# Side chains at an antibody interface with the SAMD5 SAM domain

The target was the small, helical SAM domain of human sterile alpha motif domain-containing protein 5, and the binder was an antibody Fv.

Target sequence: MCTNIVYEWLKALQLPQYAESFVDNGYDDLEVCKQIGDPDLDAIGVLAPAHRRRILEAVRRLREQ

Starting Fv: VH: QVQLVQSGAEVKKPGASVKVSCKASGYTFTEYFMEWVRQAPRQGLEWMGEIDPKEGDARLNQKFKDRVTMTRDTSTSTVYMELSSLRSEDTAVYYCAREDFDLGLDYWGQGTLVTVSS VL: DIVMTQTPLSLSVTPGQPASISCRSSQSLSAPFLPERLYWYLHKPGQPPQLLIYEVSNRASGVPDRFSGSGSGTDFTLKISRVEAEDVGVYYCMQFLEYPLTFGGGTKVEIK

The two are predicted to dock like this:
Amino acid sequence: MCTNIVYEWLKALQLPQYAESFVDNGYDDLEVCKQIGDPDLDAIGVLAPAHRRRILEAVRRLREQ
Amino acid sequence: QVQLVQSGAEVKKPGASVKVSCKASGYTFTEYFMEWVRQAPRQGLEWMGEIDPKEGDARLNQKFKDRVTMTRDTSTSTVYMELSSLRSEDTAVYYCAREDFDLGLDYWGQGTLVTVSS
Amino acid sequence: DIVMTQTPLSLSVTPGQPASISCRSSQSLSAPFLPERLYWYLHKPGQPPQLLIYEVSNRASGVPDRFSGSGSGTDFTLKISRVEAEDVGVYYCMQFLEYPLTFGGGTKVEIK
């Protein structure tokens, strides 16, 4: 179980199953996660539309801080 | 406008199964999870599980683990919840509800009364 | 599982008077850079539950401004500034920080 902030962020999104793939693809801190878009989700393997929408909305919130 | 229309009331005997349907309209069916929540008489609300309508994957409340199956049919924008090995304590109103990340369970079906009696 | 505890179990309120409902979670609902996922629902007899408040303090569309939510961490409150006859029903808090989604036990509000 990864204890980094990206894991905690994904857990709060109800999507902790993606944490390993995020980290493996270089999305291992929230500053890097701010740049996630559709191509990045394709590479991470987030294919379900509901999951993608949830992550992209959360990324939007990160960018607005 | 978002609408969730559920199948009609059911009366079952202990040991039987029931399958409740929930037809969605007014939004893109595959973009939102669908939740199932029930309420037994004089009891609170109890989450049963959810389904990802795109992939068909479900997350189930462990209380119901081997007795609940959740499925969907994307061609009719309908989700299904099947509860097997019914007991009298399964008598309840069963609701489907759409999940929105910000709003939570924002739209609910009208409810389906399932009565389990011998 | 996160246990949601509501108090009181019931309220009997004179119309026009305020009401306050408490919800406590067994663990913090805080998450990094995300709103706390704490929700309030009203369940009137013969109707499905109705979303009142999302993410602690935001009123859902069409919900009168006499309803307000507040709190953080483990302690949350729903207030009704002036209870009206149409507010009768059972109020539930819900958390969606983690699975399983859990509801409070409910607070029945009725008119004296």
């Amino acid at each position: 179980m990864c204890t980094n902030i990206v894991y905690e962020w994904l857990k709060a999104l109800q999507l902790p199953q993606y944490a390993e793939s995020f980290v493996d693809n270089g999305y291992d801190d929230l500053e890097v996660c701010k740049q996630i878009g559709d191509p990045d989700l394709d590479a991470i393997g987030v294919l379900a539309p509901a999951h993608r929408r949830r992550i992209l909305e959360a990324v939007r919130r990160l960018r607005e801080q | 406008q978002v609408q969730l229309v559920q199948s009609g009331a059911e009366v079952k005997k202990p040991g039987a199964s029931v399958k409740v349907s929930c037809k969605a309209s007014g939004y893109t069916f595959t973009e939102y999870f669908m939740e199932w929540v029930r309420q037994a008489p004089r009891q609170g609300l109890e989450w049963m599980g959810e389904i990802d309508p795109k992939e068909g994957d479900a997350r189930l409340n462990q209380k119901f683990k081997d007795r609940v199956t959740m499925t969907r049919d994307t061609s009719t924008s309908t989700v299904y919840m099947e509860l097997s090995s019914l007991r009298s304590e399964d008598t309840a109103v069963y609701y489907c509800a759409r999940e929105d990340f910000d709003l939570g369970l924002d739209y609910w079906g009208q409810g389906t009364l399932v009565t389990v009696s011998s | 599982d996160i246990v949601m505890t509501q108090t009181p179990l019931s309220l009997s309120v004179t119309p026009g008077q305020p009401a306050s409902i408490s919800c406590r979670s067994s663990q913090s609902l805080s998450a990094p850079f995300l709103p706390e996922r704490l929700y309030w629902y009203l369940h009137k007899p013969g109707q499905p539950p109705q979303l009142l408040i999302y993410e602690v303090s935001n009123r859902a569309s069409g919900v009168p401004d006499r309803f307000s939510g507040s709190g953080s961490g483990t302690d949350f409150t729903l207030k009704i500034s002036r209870v009206e006859a149409e507010d009768v029903g059972v109020y539930y808090c819900m958390q969606f920080l983690e699975y399983p989604l859990t509801f409070g036990g409910g607070t029945k509000v009725e008119i004296k």

The site comprised helical residues from I5 to L13 and from P49 to L62, together with L30 and the loop residues Q14, A48 and Q65. Antibody residues are labelled VH or VL and numbered sequentially along each chain; unlabelled residues belong to the target.

All structures and binding effects here came from computer prediction, not from laboratory measurement. Each candidate was made from the reference, the best design so far, and compared with it.

## 1. VL positions 33 and 35

Mutating F to T at VL position 33 and P to D at VL position 35 ranked lower than the start, which remained the reference. Neither design could be placed reliably on the target, so contacts could not explain the effect of these CDR-L1 mutations.

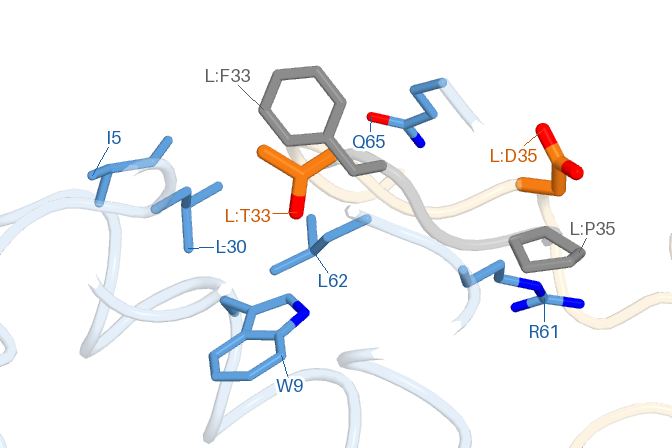
VL F to T at position 33 and P to D at position 35, with old side chains gray, new ones orange and target I5, W9, L30, R61, L62 and Q65 blue. Dashes in these pictures mark polar contacts in a single prediction; some don't hold up in repeat predictions, and the text doesn't count them.

## 2. VH position 102 and VL position 96

With D to K at VH position 102 and F to S at VL position 96, computed binding went up sharply, and this candidate became the reference. A credible binding arrangement emerged. In CDR-H3, VH K102 lay against the acidic E57, though near the like-charged R61. In CDR-L3, VL S96 made a backbone hydrogen bond to Q14. Removing an acid near E57 or reducing bulk near Q14 may have helped, but their shares could not be separated.

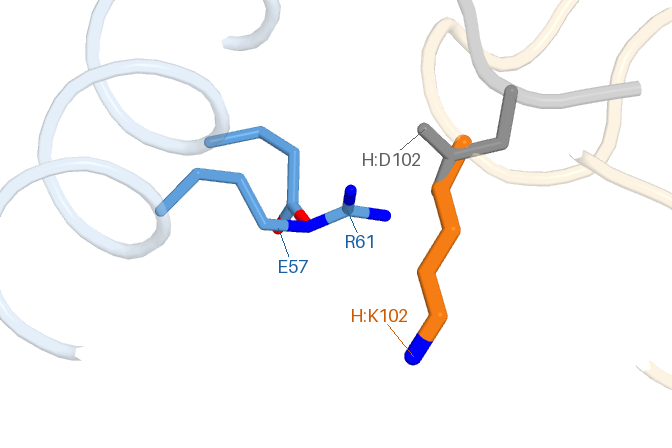
VH D to K at position 102, with target E57 and R61.

## 3. VH position 54

Changing K to D at VH position 54 scored far above the reference and was carried forward. Both side chains rested against P49 from CDR-H2, while neighbouring VH E55 gained contact with A48. The contacts changed little for so large a gain; an acid plausibly suited a helix bearing the basic R53 and R54.

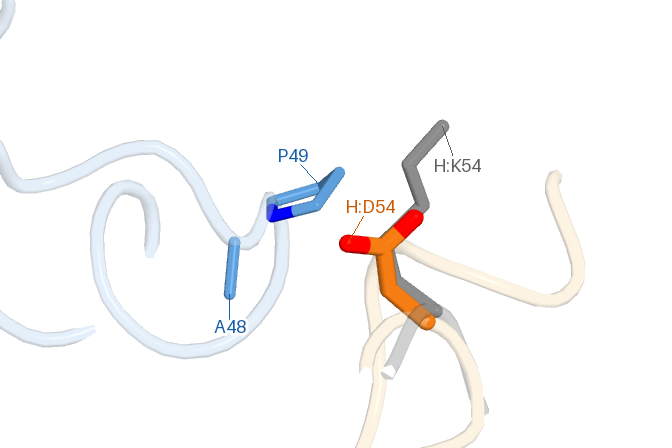
VH K to D at position 54, with target A48 and P49.

## 4. VL position 99

The candidate with Y to L at VL position 99 ranked higher and became the reference. Leucine gave up tyrosine's hydrogen bond to Q14 but still packed against it, and VL L97 gained contact with A12. The smaller side chain may have let CDR-L3 settle more closely.

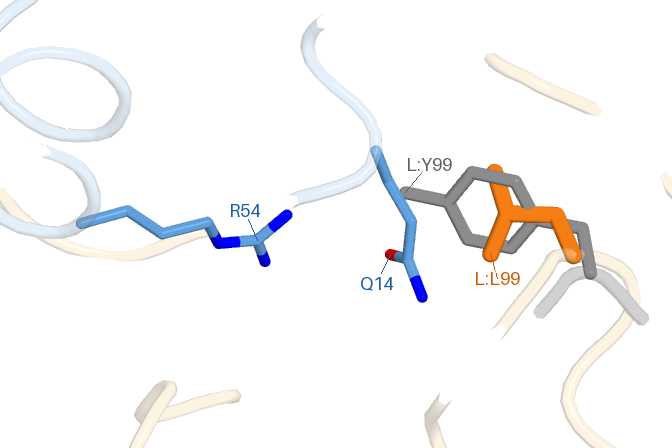
VL Y to L at position 99, with target Q14 and R54.

## 5. VH position 54 and VL position 33

Combining D to V at VH position 54 with F to Q at VL position 33 sent computed binding far down, and neither was kept. Valine still touched P49 but carried no charge. VL F33 had covered I5, L30, L62 and Q65, whereas glutamine lost I5 and met Q65 through a backbone hydrogen bond. Losing the acid, putting a polar group on a hydrophobic patch, or both could explain the drop.

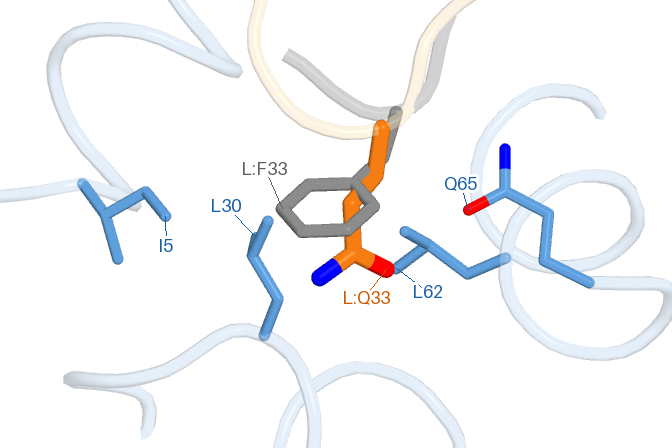
VL F to Q at position 33, with target I5, L30, L62 and Q65.

## 6. VH position 31 and VL position 37

Mutating E to M at VH position 31 and R to S at VL position 37 scored below the reference. In CDR-H1, methionine packed against P49 and R53, which glutamate had only grazed. Serine, however, lost arginine's hydrogen bond to the A12 backbone, and the backbone bond between VH T30 and A50 disappeared. The added packing apparently did not repay these losses.

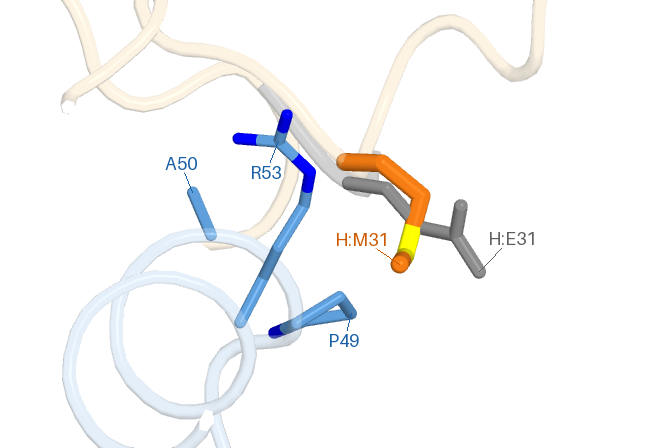
VH E to M at position 31, with target P49, A50 and R53.

## 7. VH position 99 and VL position 35

The pair E to D at VH position 99 and P to W at VL position 35 ranked about level with the reference and was not adopted. The shorter CDR-H3 acid lost its salt bridge to R54, while tryptophan, like proline, lay against R61. A new salt bridge between VH K102 and E57 may have offered compensation.

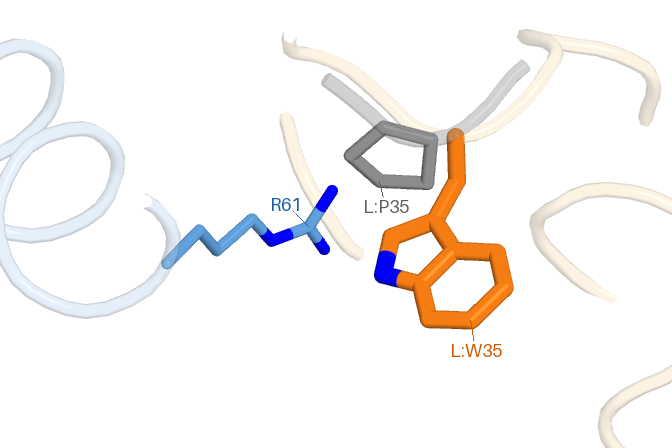
VL P to W at position 35, with target R61.

## 8. VH position 31 and VL position 101

With E to I at VH position 31 and L to T at VL position 101, the candidate was expected to be a weaker binder. Isoleucine added packing with P49 and R53 and a backbone hydrogen bond to R53, while threonine lost leucine's faint contact with Q14. Hydrogen bonds from VH T30 to A50 and VH Y32 to R53 vanished, suggesting that CDR-H1 had been disturbed.

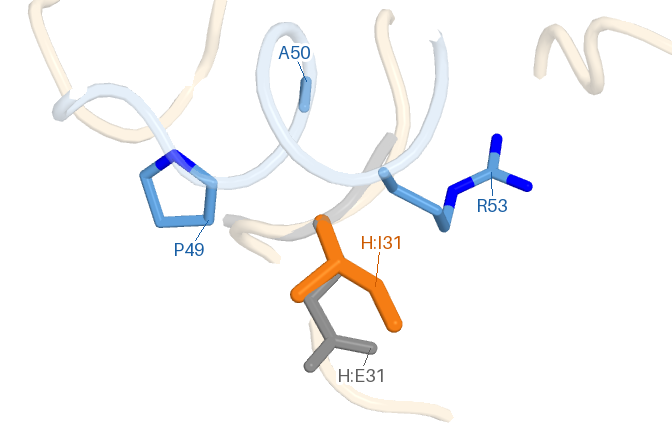
VH E to I at position 31, with target P49, A50 and R53.

## 9. VL position 35

Changing P to Q at VL position 35 ranked far lower. Glutamine only brushed R61, where proline had packed. Nearby, VL L34 lost W9 and A58, and VL R37 lost its bond to A12. Since tryptophan had been tolerated in candidate 7, a ring resting against R61 may have helped seat CDR-L1.

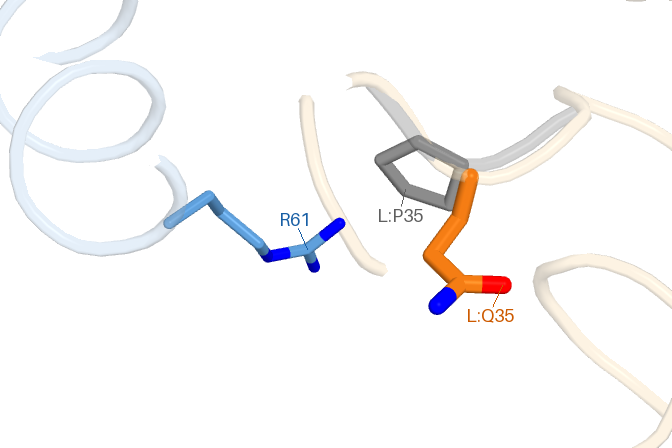
VL P to Q at position 35, with target R61.

## 10. VH position 102

After mutation of K to G at VH position 102, computed binding hardly moved, and the reference stood. Lysine by now only skimmed E57 and R61; with glycine, neighbouring VH F101 reached R61. The lysine side chain therefore seemed dispensable at this stage.

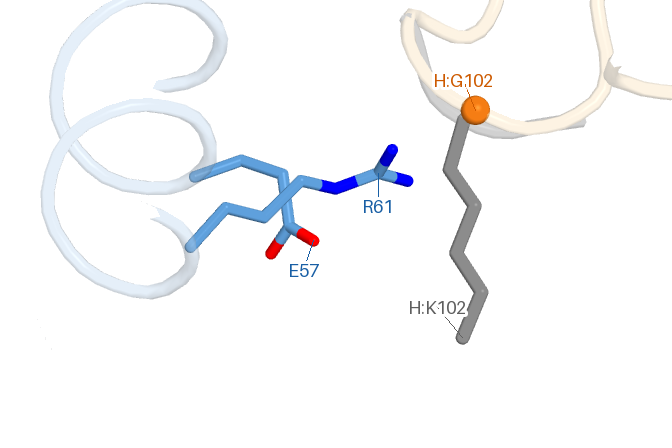
VH K to G at position 102, with target E57 and R61.

## 11. VH position 52

The mutation D to G at VH position 52 scored about the same and was not retained. Aspartate's marginal contacts with A48, A50 and H51 disappeared, while VH D57 gained a hydrogen bond to H51. This CDR-H2 side chain apparently contributed little that could not be replaced.

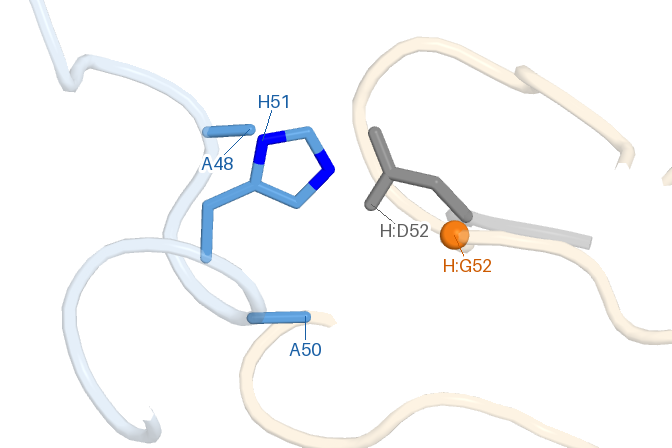
VH D to G at position 52, with target A48, A50 and H51.

## 12. VH position 33 and VL position 98

Computed binding went down with F to Y at VH position 33 and E to Y at VL position 98. VH F33 had packed against A50, H51 and R54; tyrosine added a hydrogen bond to H51 but lost R54. VL Y98 met K11, whereas glutamate had grazed Q14. Lost hydrogen bonds to the A50 and A12 backbones may have outweighed these gains.

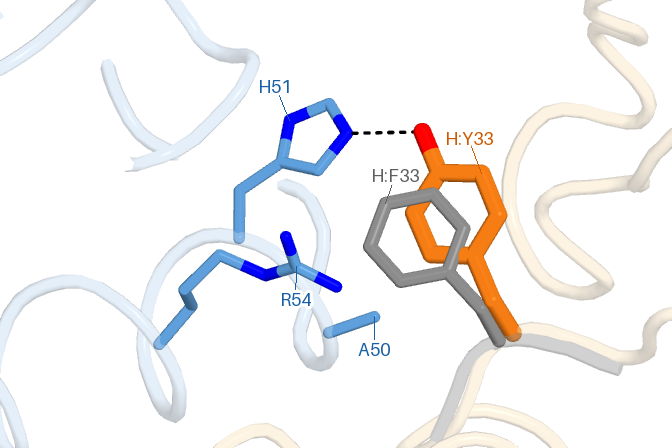
VH F to Y at position 33, with target A50, H51 and R54.

## 13. VH position 33 and VL position 35

Pairing F to R at VH position 33 with P to W at VL position 35 scored far below the reference. Arginine abandoned phenylalanine's packing, bonded to L13 and Q14, and put positive charge near R54. The Fv shifted, and VH T30 and VH Y32 lost their hydrogen bonds. Tryptophan still touched R61 and had been tolerated earlier, making arginine the likelier cause, though it was not tested alone.

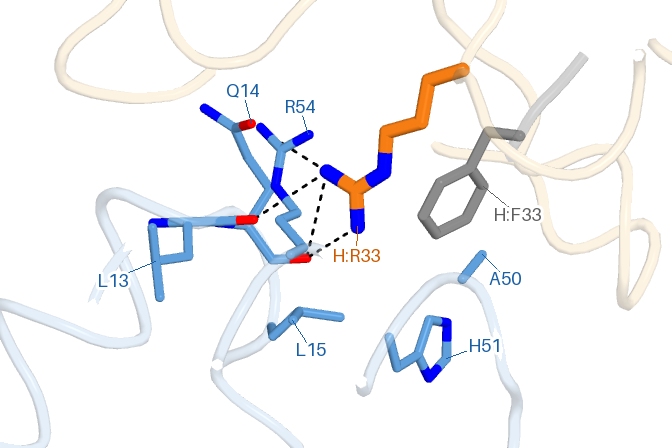
VH F to R at position 33, with target L13, Q14, L15, A50, H51 and R54.

## 14. VL position 97

Mutating L to Y at VL position 97 left the ranking essentially unchanged, so leucine stayed. Packing against A12 was lost, but the backbone hydrogen bond to Q14 survived and may have been this position's main contribution.

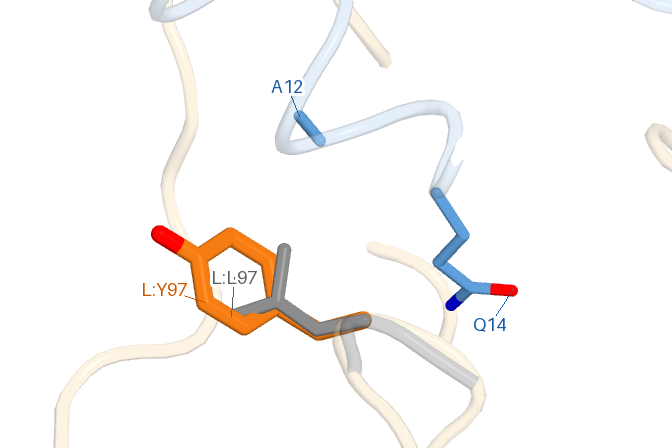
VL L to Y at position 97, with target A12 and Q14.

## 15. VL position 96

The candidate with S to A at VL position 96 scored on a par with the reference and did not replace it. Alanine preserved the backbone hydrogen bond to Q14, suggesting that serine's hydroxyl was unnecessary.

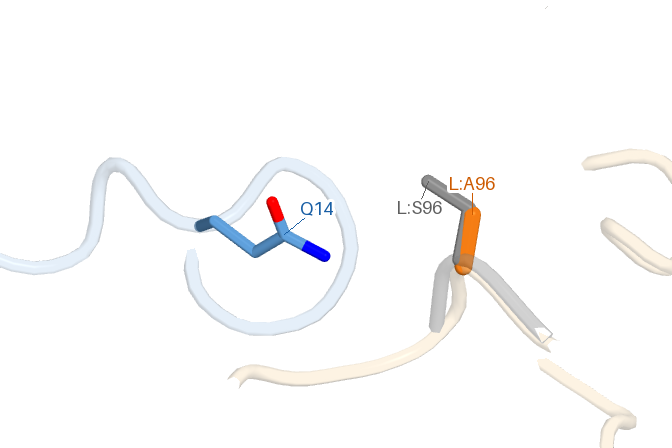
VL S to A at position 96, with target Q14.

## 16. VH position 99

Changing E to Y at VH position 99 was expected to give a weaker binder. Tyrosine replaced the salt bridge to R54 with packing alone. Because aspartate had been tolerated without that bridge in candidate 7, lost negative charge or added bulk was the more plausible explanation.

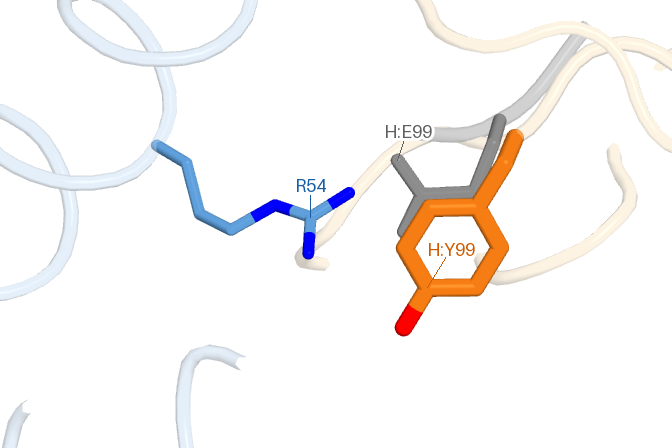
VH E to Y at position 99, with target R54.

## The final design and what the target favors

Candidate 4 was the best overall, ranking far above the start with a confidently predicted interface. It carried K to D at position 54 and D to K at position 102 in VH, with F to S at position 96 and Y to L at position 99 in VL.

Final Fv: VH: QVQLVQSGAEVKKPGASVKVSCKASGYTFTEYFMEWVRQAPRQGLEWMGEIDPDEGDARLNQKFKDRVTMTRDTSTSTVYMELSSLRSEDTAVYYCAREDFKLGLDYWGQGTLVTVSS VL: DIVMTQTPLSLSVTPGQPASISCRSSQSLSAPFLPERLYWYLHKPGQPPQLLIYEVSNRASGVPDRFSGSGSGTDFTLKISRVEAEDVGVYYCMQSLELPLTFGGGTKVEIK

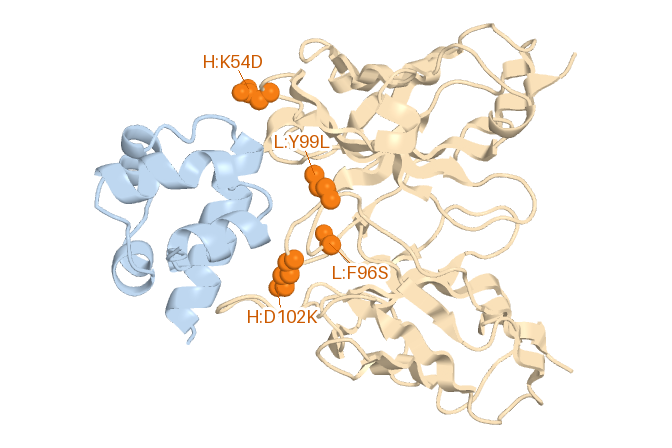
The final complex, with the target pale blue, the Fv pale orange and side chains that differ from the start as orange spheres.

The predictions favored a hydrophobic CDR-L1, with VL F33 over I5, L30 and L62, VL L34 against W9, A12, L13 and A58, and a ring at VL position 35 against R61, which also formed a salt bridge with VL E55. VL R37 held the A12 backbone. Around Q14, they favored backbone hydrogen bonds from CDR-L3, a small residue at VL position 96 and leucine at VL position 99.

Along the basic helix, they favored acids and aromatics: VH D54 beside P49, VH E99 and VH D100 paired with R54 and R53, and packing from VH Y32, VH F33 and VH F101. VH positions 52 and 102 tolerated glycine. The changes to avoid, some seen only in pairs, were positive charge at VH positions 33 and 54, flexible or small polar residues at VL positions 33 and 35, and extra packing gained at the cost of hydrogen bonds to the target's backbone.